# Replacements in a minibinder against deazaflavin-dependent nitroreductase

The target is deazaflavin-dependent nitroreductase from Actinomycetota: MMGPMTLSDTVAEIGAWGLENGHRALLALTGGRFPKRLLGMQTLELHTIGRTSGQRRNTMLTAPLYSKDRVVVVASKGGHSDHPDWYKNLTANPDVEITVDDVTTPWTARPATPEEKAALWPQIVKTYSGYDGYQKRTDRDIPVVICTPR

The starting minibinder: QEEEEAFLEEYDPPLAKFRRAARNDDVSGFKAMSLEQKLEALFNLNEMLDDEGIEQLLDLNRRAEAQ

Computed backbone of the complex, before any changes:
Amino acid sequence: MMGPMTLSDTVAEIGAWGLENGHRALLALTGGRFPKRLLGMQTLELHTIGRTSGQRRNTMLTAPLYSKDRVVVVASKGGHSDHPDWYKNLTANPDVEITVDDVTTPWTARPATPEEKAALWPQIVKTYSGYDGYQKRTDRDIPVVICTPR
Amino acid sequence: QEEEEAFLEEYDPPLAKFRRAARNDDVSGFKAMSLEQKLEALFNLNEMLDDEGIEQLLDLNRRAEAQ
């Protein structure tokens, strides 16, 4: 079992003392407020363990399906041909955390089966139709990720 | 049916619109992007860990607001 070995947890907290450039850009575009919802979807931070480094990684995402018992996110990466790192990380270590409204809680994340994706995809696209556009831009079968509370 | 598919094939994703504006130093093109398009581009850049792209977005946004 790989253990995280770094000053990077401390360095990441130093970066968090100021806003990361992603958070700075979000606040700048939205007029200085961190929005709870974007594009009709719940915003969240997904925390994964880096599959190579063992370091904690944070990613801002939107959840097309969100409830207290289930969070569904989509590894679209804007239609890019490669999976996002956060997806690769959670397939290696499914123990993730999710932060919503500054409250961080533990979840178990896994890729949806093909049958589960087929069942969820219509509602995911109904929430945000851009996901169909992303899928058309790539030969990659875009993963749907299902998170349940741990 | 065919027109819908051709229309979709001409779809210009927000990230691509942003990268073109940044590459060309096109502040007006960035300003013309809707807030939703800018946010979609930002979330894609963040997911890709493209810190340079996010810096360019911050710069274009500051300059667009100054215009």

All structures and effects on binding here are computed, not measured, and reflect how a structure prediction model judges the interface.

## L8→F

Placed in the starting design, L8→F shifts predicted binding sharply for the worse. L8, in binder helix 1, has no consistent contact with the target, yet the mutant cannot be docked with confidence. The contacts do not explain why.

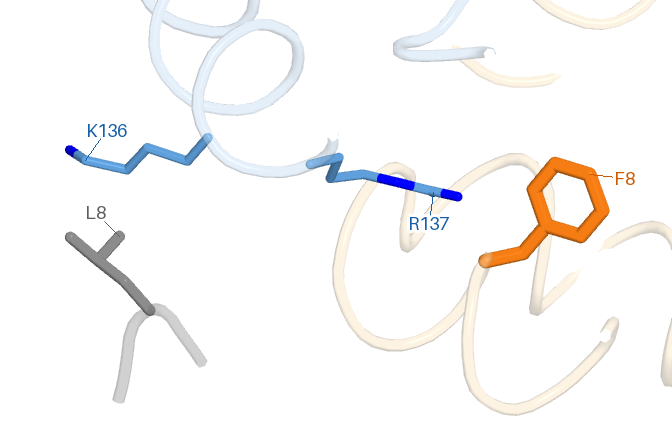
L8→F overlaid on the earlier pose near target K136 and R137, with the old side chain gray, the new one orange and target residues blue. Only one of the repeated predictions is pictured each time, with dashes for its possible hydrogen bonds; a bond that most other predictions lack is treated as absent in the text.

## L58→M

The modelled interface for L58→M is far worse than that of the starting design. L58, in binder helix 5, rests against target R24 and A25. Methionine is also hydrophobic, though unbranched and more flexible, but this mutant has no reliable pose.

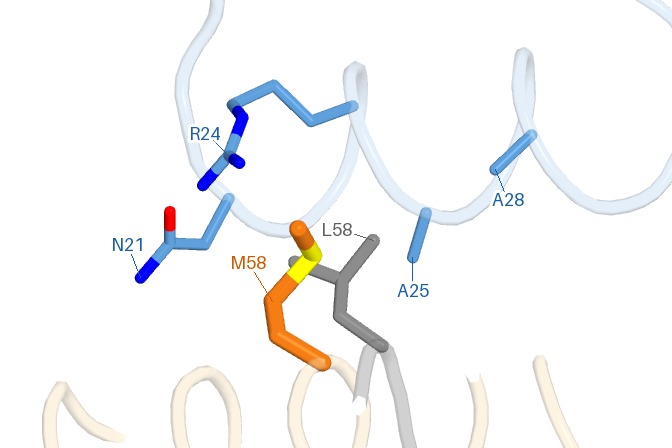
L58→M overlaid on the earlier pose, with target N21, R24, A25 and A28.

## L35→Y

L35→Y greatly weakens predicted binding. L35, in binder helix 4, meets target L29, leucine against leucine. With tyrosine the binder's placement becomes uncertain, perhaps because a large ring with a polar tip fits that spot poorly.

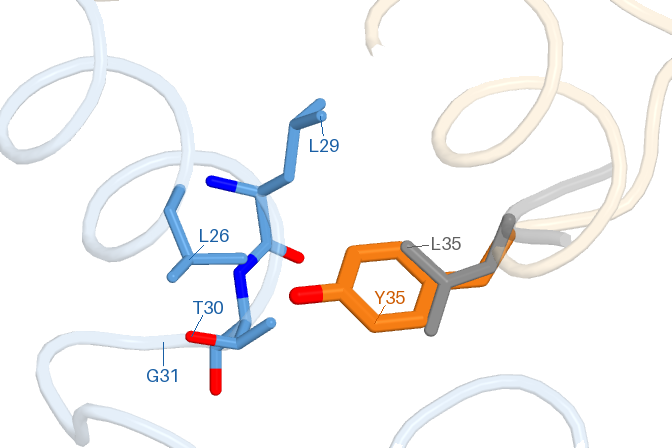
L35→Y overlaid on the earlier pose, with target L26, L29, T30 and G31.

## L58→S

Putting L58→S into the starting design moves computed binding strongly in the unfavorable direction. Serine is probably too short to supply the leucine's packing against target R24 and A25, and no dependable complex emerges.

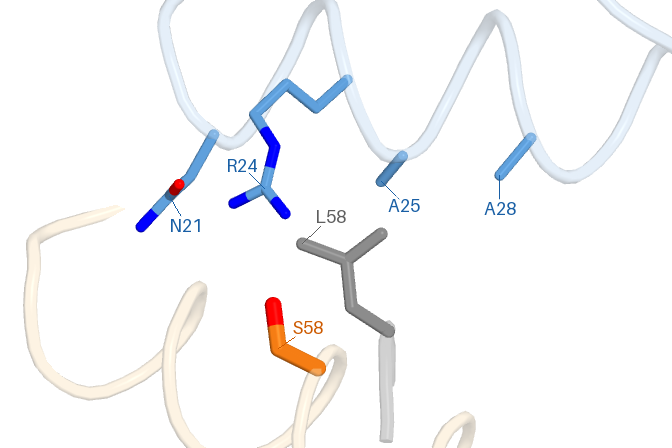
L58→S overlaid on the earlier pose, with target N21, R24, A25 and A28.

## L39→F

For L39→F, the predicted interface falls far below that of the starting design. Binder L39 nestles among target L29, T30 and L38. The mutant has no convincing pose, which suggests that shape matters here as well as hydrophobicity.

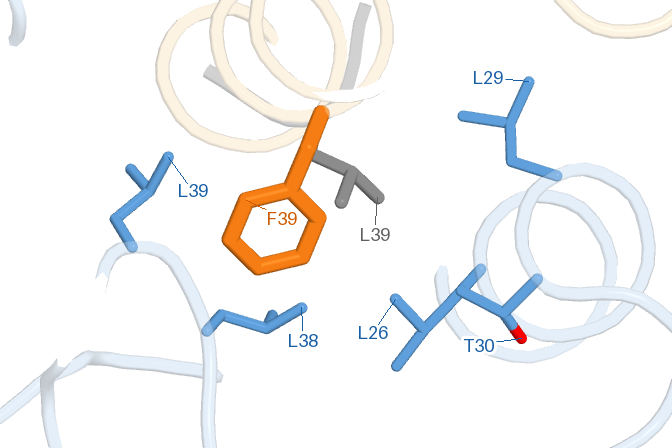
Binder L39→F overlaid on the earlier pose, with target L26, L29, T30, L38 and L39.

## N44→P and N61→H

Together, N44→P and N61→H weaken predicted binding. Binder N44 grazes target G78 and Y134, whereas P44 makes no lasting contact. Binder H61 keeps the asparagine's contact with target L29, and also leans on target A28 and hydrogen-bonds to its backbone.

The pose moves, bringing binder F7 onto target G133 and breaking the hydrogen bond from binder E55 to target N21. A proline could well distort helix 4, but the two effects cannot be separated.

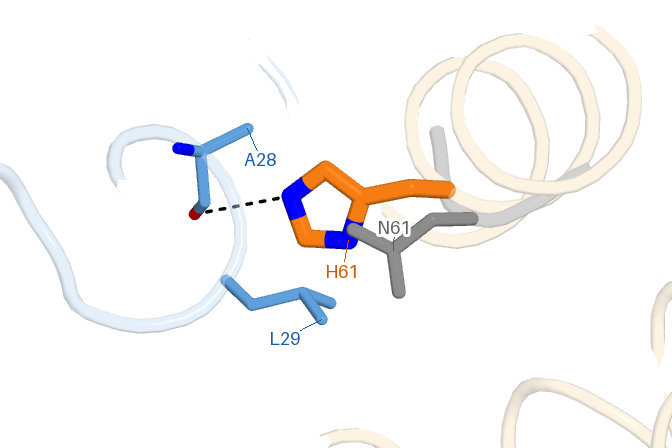
N61→H with target A28 and L29.

## E36→K

In the starting design, E36→K shifts expected binding very unfavorably. Binder E36 lies against target L39, and the lysine mutant cannot be placed reliably. No salt bridge to the target is at stake, so the contacts leave the cost of this charge reversal unexplained.

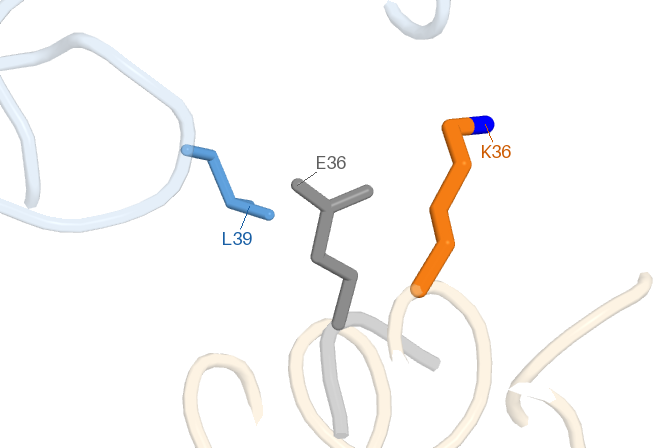
E36→K overlaid on the earlier pose, with target L39.

## L39→Y

The computed interface for L39→Y is much poorer than that of the starting design. The binder leucine's fit against target L29, T30 and L38 gives way to an uncertain pose. Since phenylalanine fares similarly, the bulky ring is a likelier culprit than the hydroxyl.

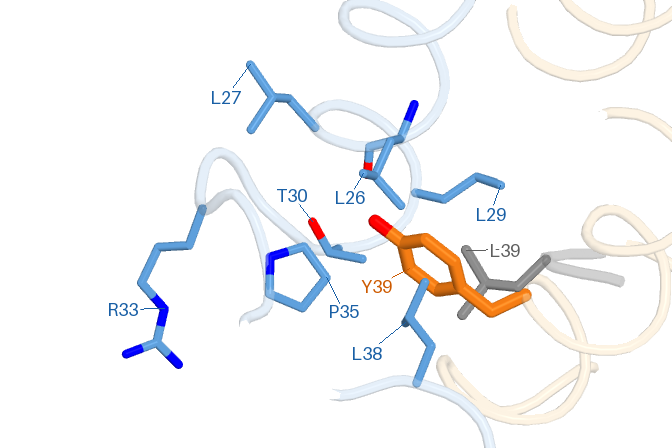
Binder L39→Y overlaid on the earlier pose, with target residues including L26, L29, T30 and L38.

## D12→F and L58→M

D12→F with L58→M greatly improves predicted binding, and this mutant becomes the best design so far. D12, in a binder loop, has no regular partner, but F12 lies against target G130, G133 and Y134. Glycines leave the helix backbone exposed, plausibly making a good seat for a flat ring. Binder M58 contacts target R24 and A25, as the leucine does.

The binder also repositions. Its F7 reaches target G133, and its F43 trades target L38, M60 and L61 for target L39 and Y128. Because L58→M alone is strongly unfavorable, D12→F appears to drive the gain, though whether methionine helps alongside it is unknown. Both replacements are carried forward.

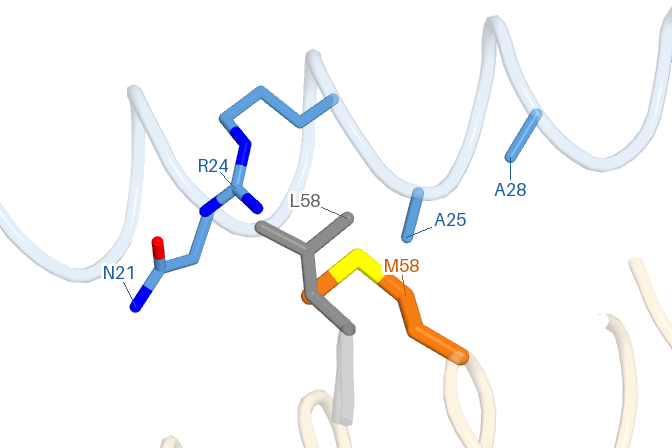
L58→M with target N21, R24, A25 and A28.

## L49→F

Added to the best design so far, L49→F leaves predicted binding about where it was. This binder loop residue switches from target H80 to K77, while binder F43 picks up target L38. The exchange seems roughly even, and L49 stays.

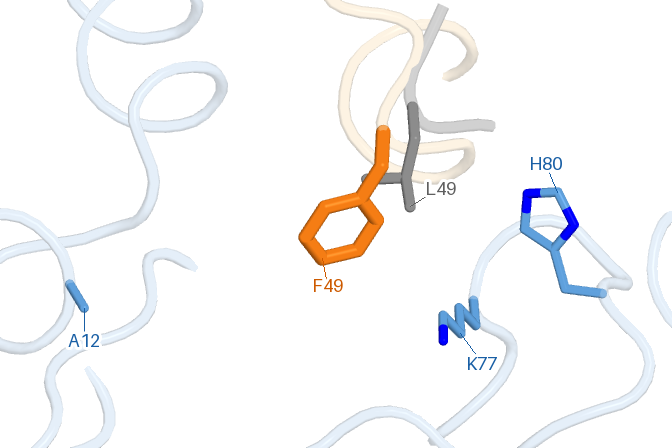
L49→F with target A12, K77 and H80.

## N46→S and M48→P

With N46→S and M48→P, the modelled interface is far worse than that of the best design so far. Binder N46 only brushes target G18, L19 and G22, but binder M48 sits against target G78, Y134 and R137 and has a backbone hydrogen bond to target H80. The mutant has no trustworthy pose. Proline removes both a long side chain and a backbone NH, a plausible cause, although the serine may contribute.

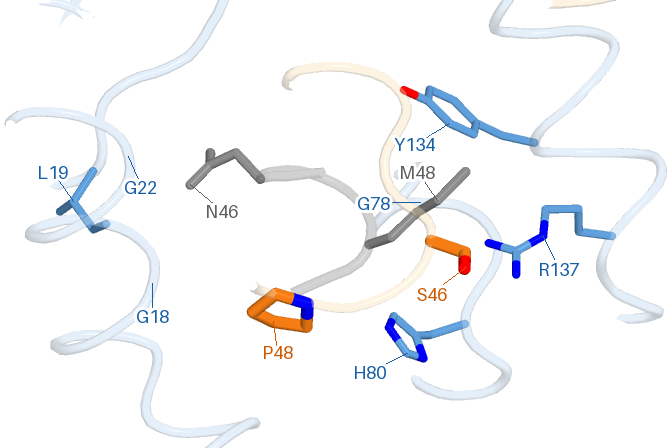
N46→S and M48→P overlaid on the earlier pose, with target G18, L19, G22, G78, H80, Y134 and R137.

## E40→G and E55→L

The pair E40→G and E55→L weakens computed binding. Binder E40 contacts target L39 and Y128 and hydrogen-bonds to that tyrosine, while glycine merely skims target L38 and L39. Binder position 55 hardly reaches target N21 with either side chain.

Neighboring contacts rearrange: among other changes, binder N46 gains a hydrogen bond to the target W17 backbone, while binder L42 loses target L29 and binder F43 loses target Y128. Glycine may cost both a polar anchor and helix stability, but it is not tested alone.

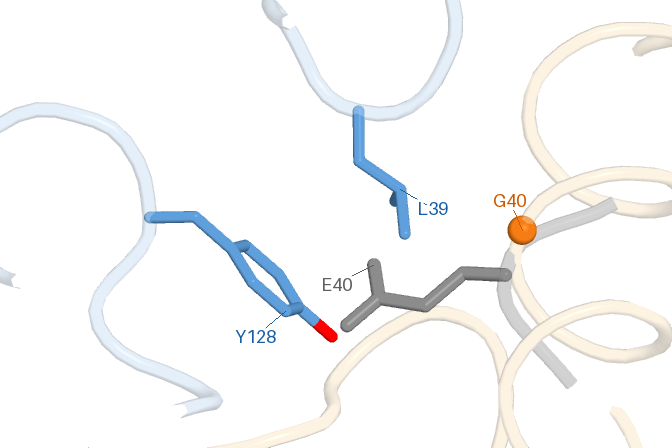
E40→G with target L39 and Y128.

## F7→N and N61→G

Introducing F7→N and N61→G into the best design so far shifts predicted binding steeply downward. Binder F7 spreads across target G133, K136 and R137, whereas N7 offers only a hydrogen bond to R137. Binder G61 gives up the contact with target L29, and binder F43 loses target Y134. Reduced packing at either replaced position could account for the drop.

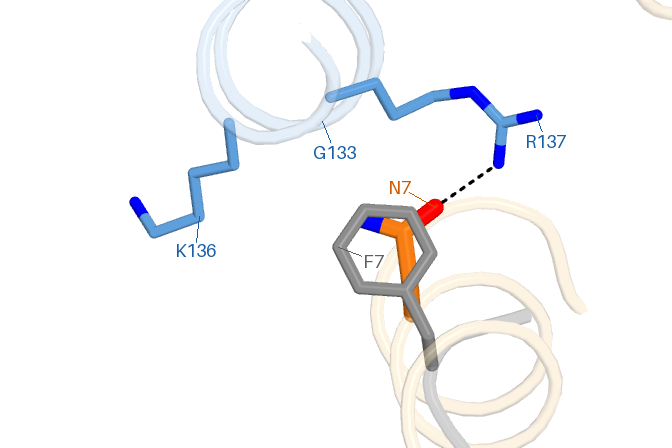
F7→N with target G133, K136 and R137.

## K38→Q

The interface expected for K38→Q is much worse than that of the best design so far. Binder K38 lies against target L29, presumably through its long aliphatic stem. Glutamine instead hydrogen-bonds to target R24, and the pose changes: binder E4 loses its salt bridge with target R137, and binder M58 leaves R24. The new bond apparently does not repay those losses.

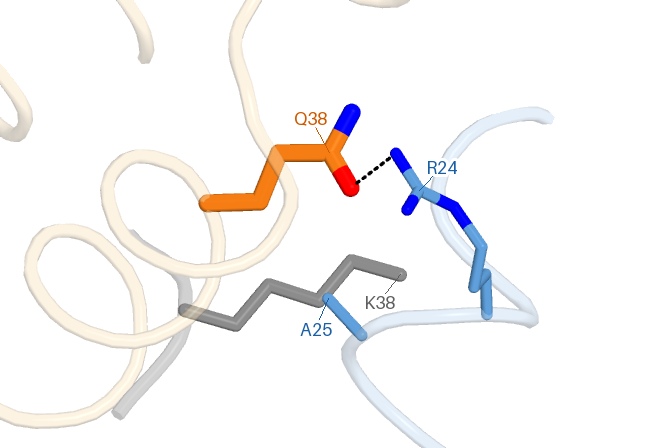
K38→Q with target R24 and A25, the old binder overlaid on the new pose.

## E4→L and N46→D

E4→L with N46→D severely weakens modelled binding. Binder L4 cannot keep the salt bridge to target R137 and only grazes target I14. Binder D46 loses the asparagine's light contacts with target G18, L19 and G22. The binder moves, and its F43 gains target L38. The lost ion pair, the new charge beside a target loop, or both may be responsible.

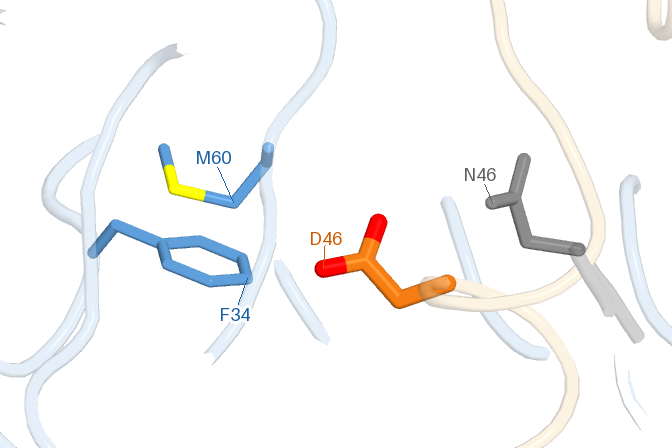
N46→D with target F34 and M60, the old binder overlaid on the new pose.

## L35→Y and N44→Y

In the best design so far, L35→Y and N44→Y push predicted binding far in the unfavorable direction. They replace the binder leucine that meets target L29 and the asparagine that now hydrogen-bonds to target Y128 and Y134, leaving no well-defined pose. L35→Y is already damaging alone in the starting design, so the share due to N44→Y is unclear.

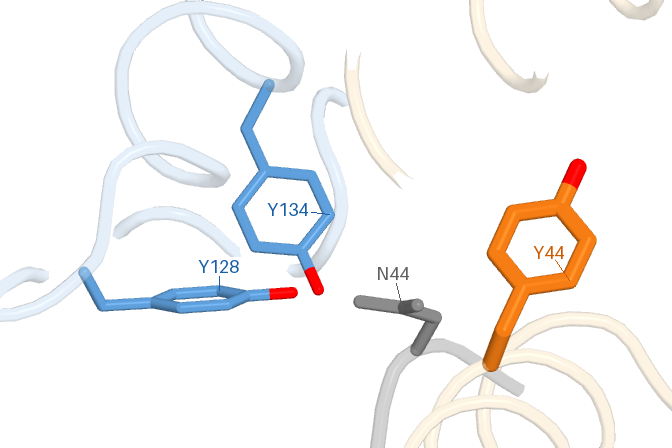
N44→Y overlaid on the earlier pose, with target Y128 and Y134.

## Q37→E

The predicted interface for Q37→E is better than that of the best design so far, and the replacement is kept. Neither side chain at this helix 4 position holds a contact with the target. Elsewhere, binder N46 gains hydrogen bonds to the backbone of target W17 and L19, and binder F43 adds target L38. Binder L57 and N61 release target L29, and binder M58 releases target R24. The benefit seems indirect, and the contacts do not show how the new charge produces it.

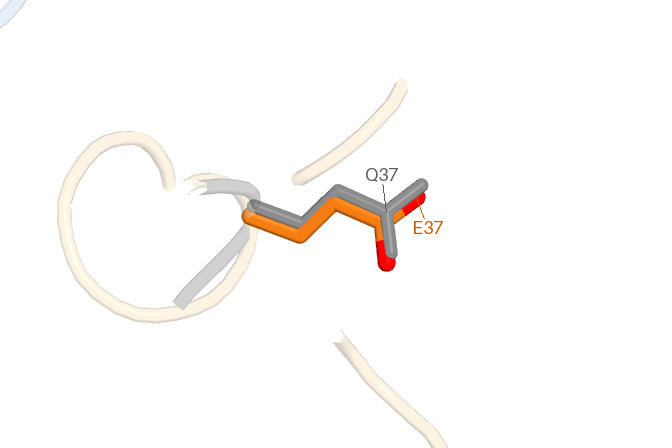
Q37→E, with no target residue close enough to be drawn.

## D12→F, Q37→E and L58→M together

The best design overall carries these three replacements, with a confidently predicted interface far better than the starting one.

Its sequence: QEEEEAFLEEYFPPLAKFRRAARNDDVSGFKAMSLEEKLEALFNLNEMLDDEGIEQLMDLNRRAEAQ

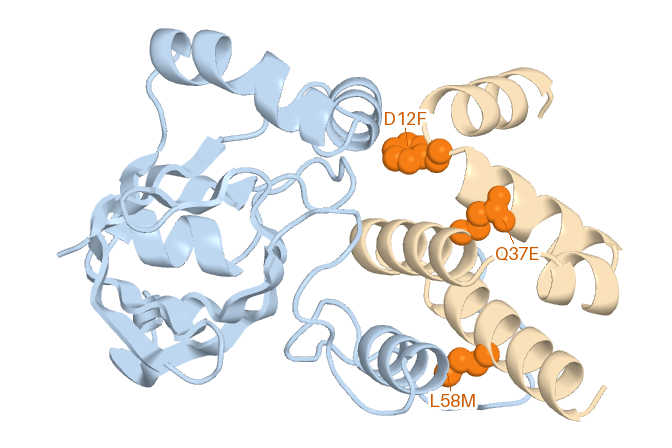
The whole final complex, with the target pale blue, the binder pale orange and the side chains changed by D12→F, Q37→E and L58→M as orange spheres.

The predictions favor a binder built around helix 4. Its L35, L39, L42 and K38 gather around target L29, where aliphatic side chains appear to suit best. Binder F43 supplies a large ring against a patch that includes target W17, L38, M41, Y128 and Y134. Around it, the favored side chains make hydrogen bonds: binder E40 to target Y128, N44 to target Y128 and Y134, N46 to the target W17 and L19 backbone, and E47 to target S76 and G78.

The models also favor covering the target helix around G133 with binder aromatics F7, Y11 and F12, while binder E4 pairs with target R137 and binder M48 lies against Y134 and R137. From helix 5, binder D51, I54 and M58 surround target N21. Glutamate is preferred to glutamine at binder position 37, despite having no steady partner.

The predictions argue against aromatic rings at binder positions 8, 35 and 39, lysine at 36, glutamine at 38 and serine at 58. Proline or glycine in helix 4 also looks best avoided, though that evidence comes only from paired replacements.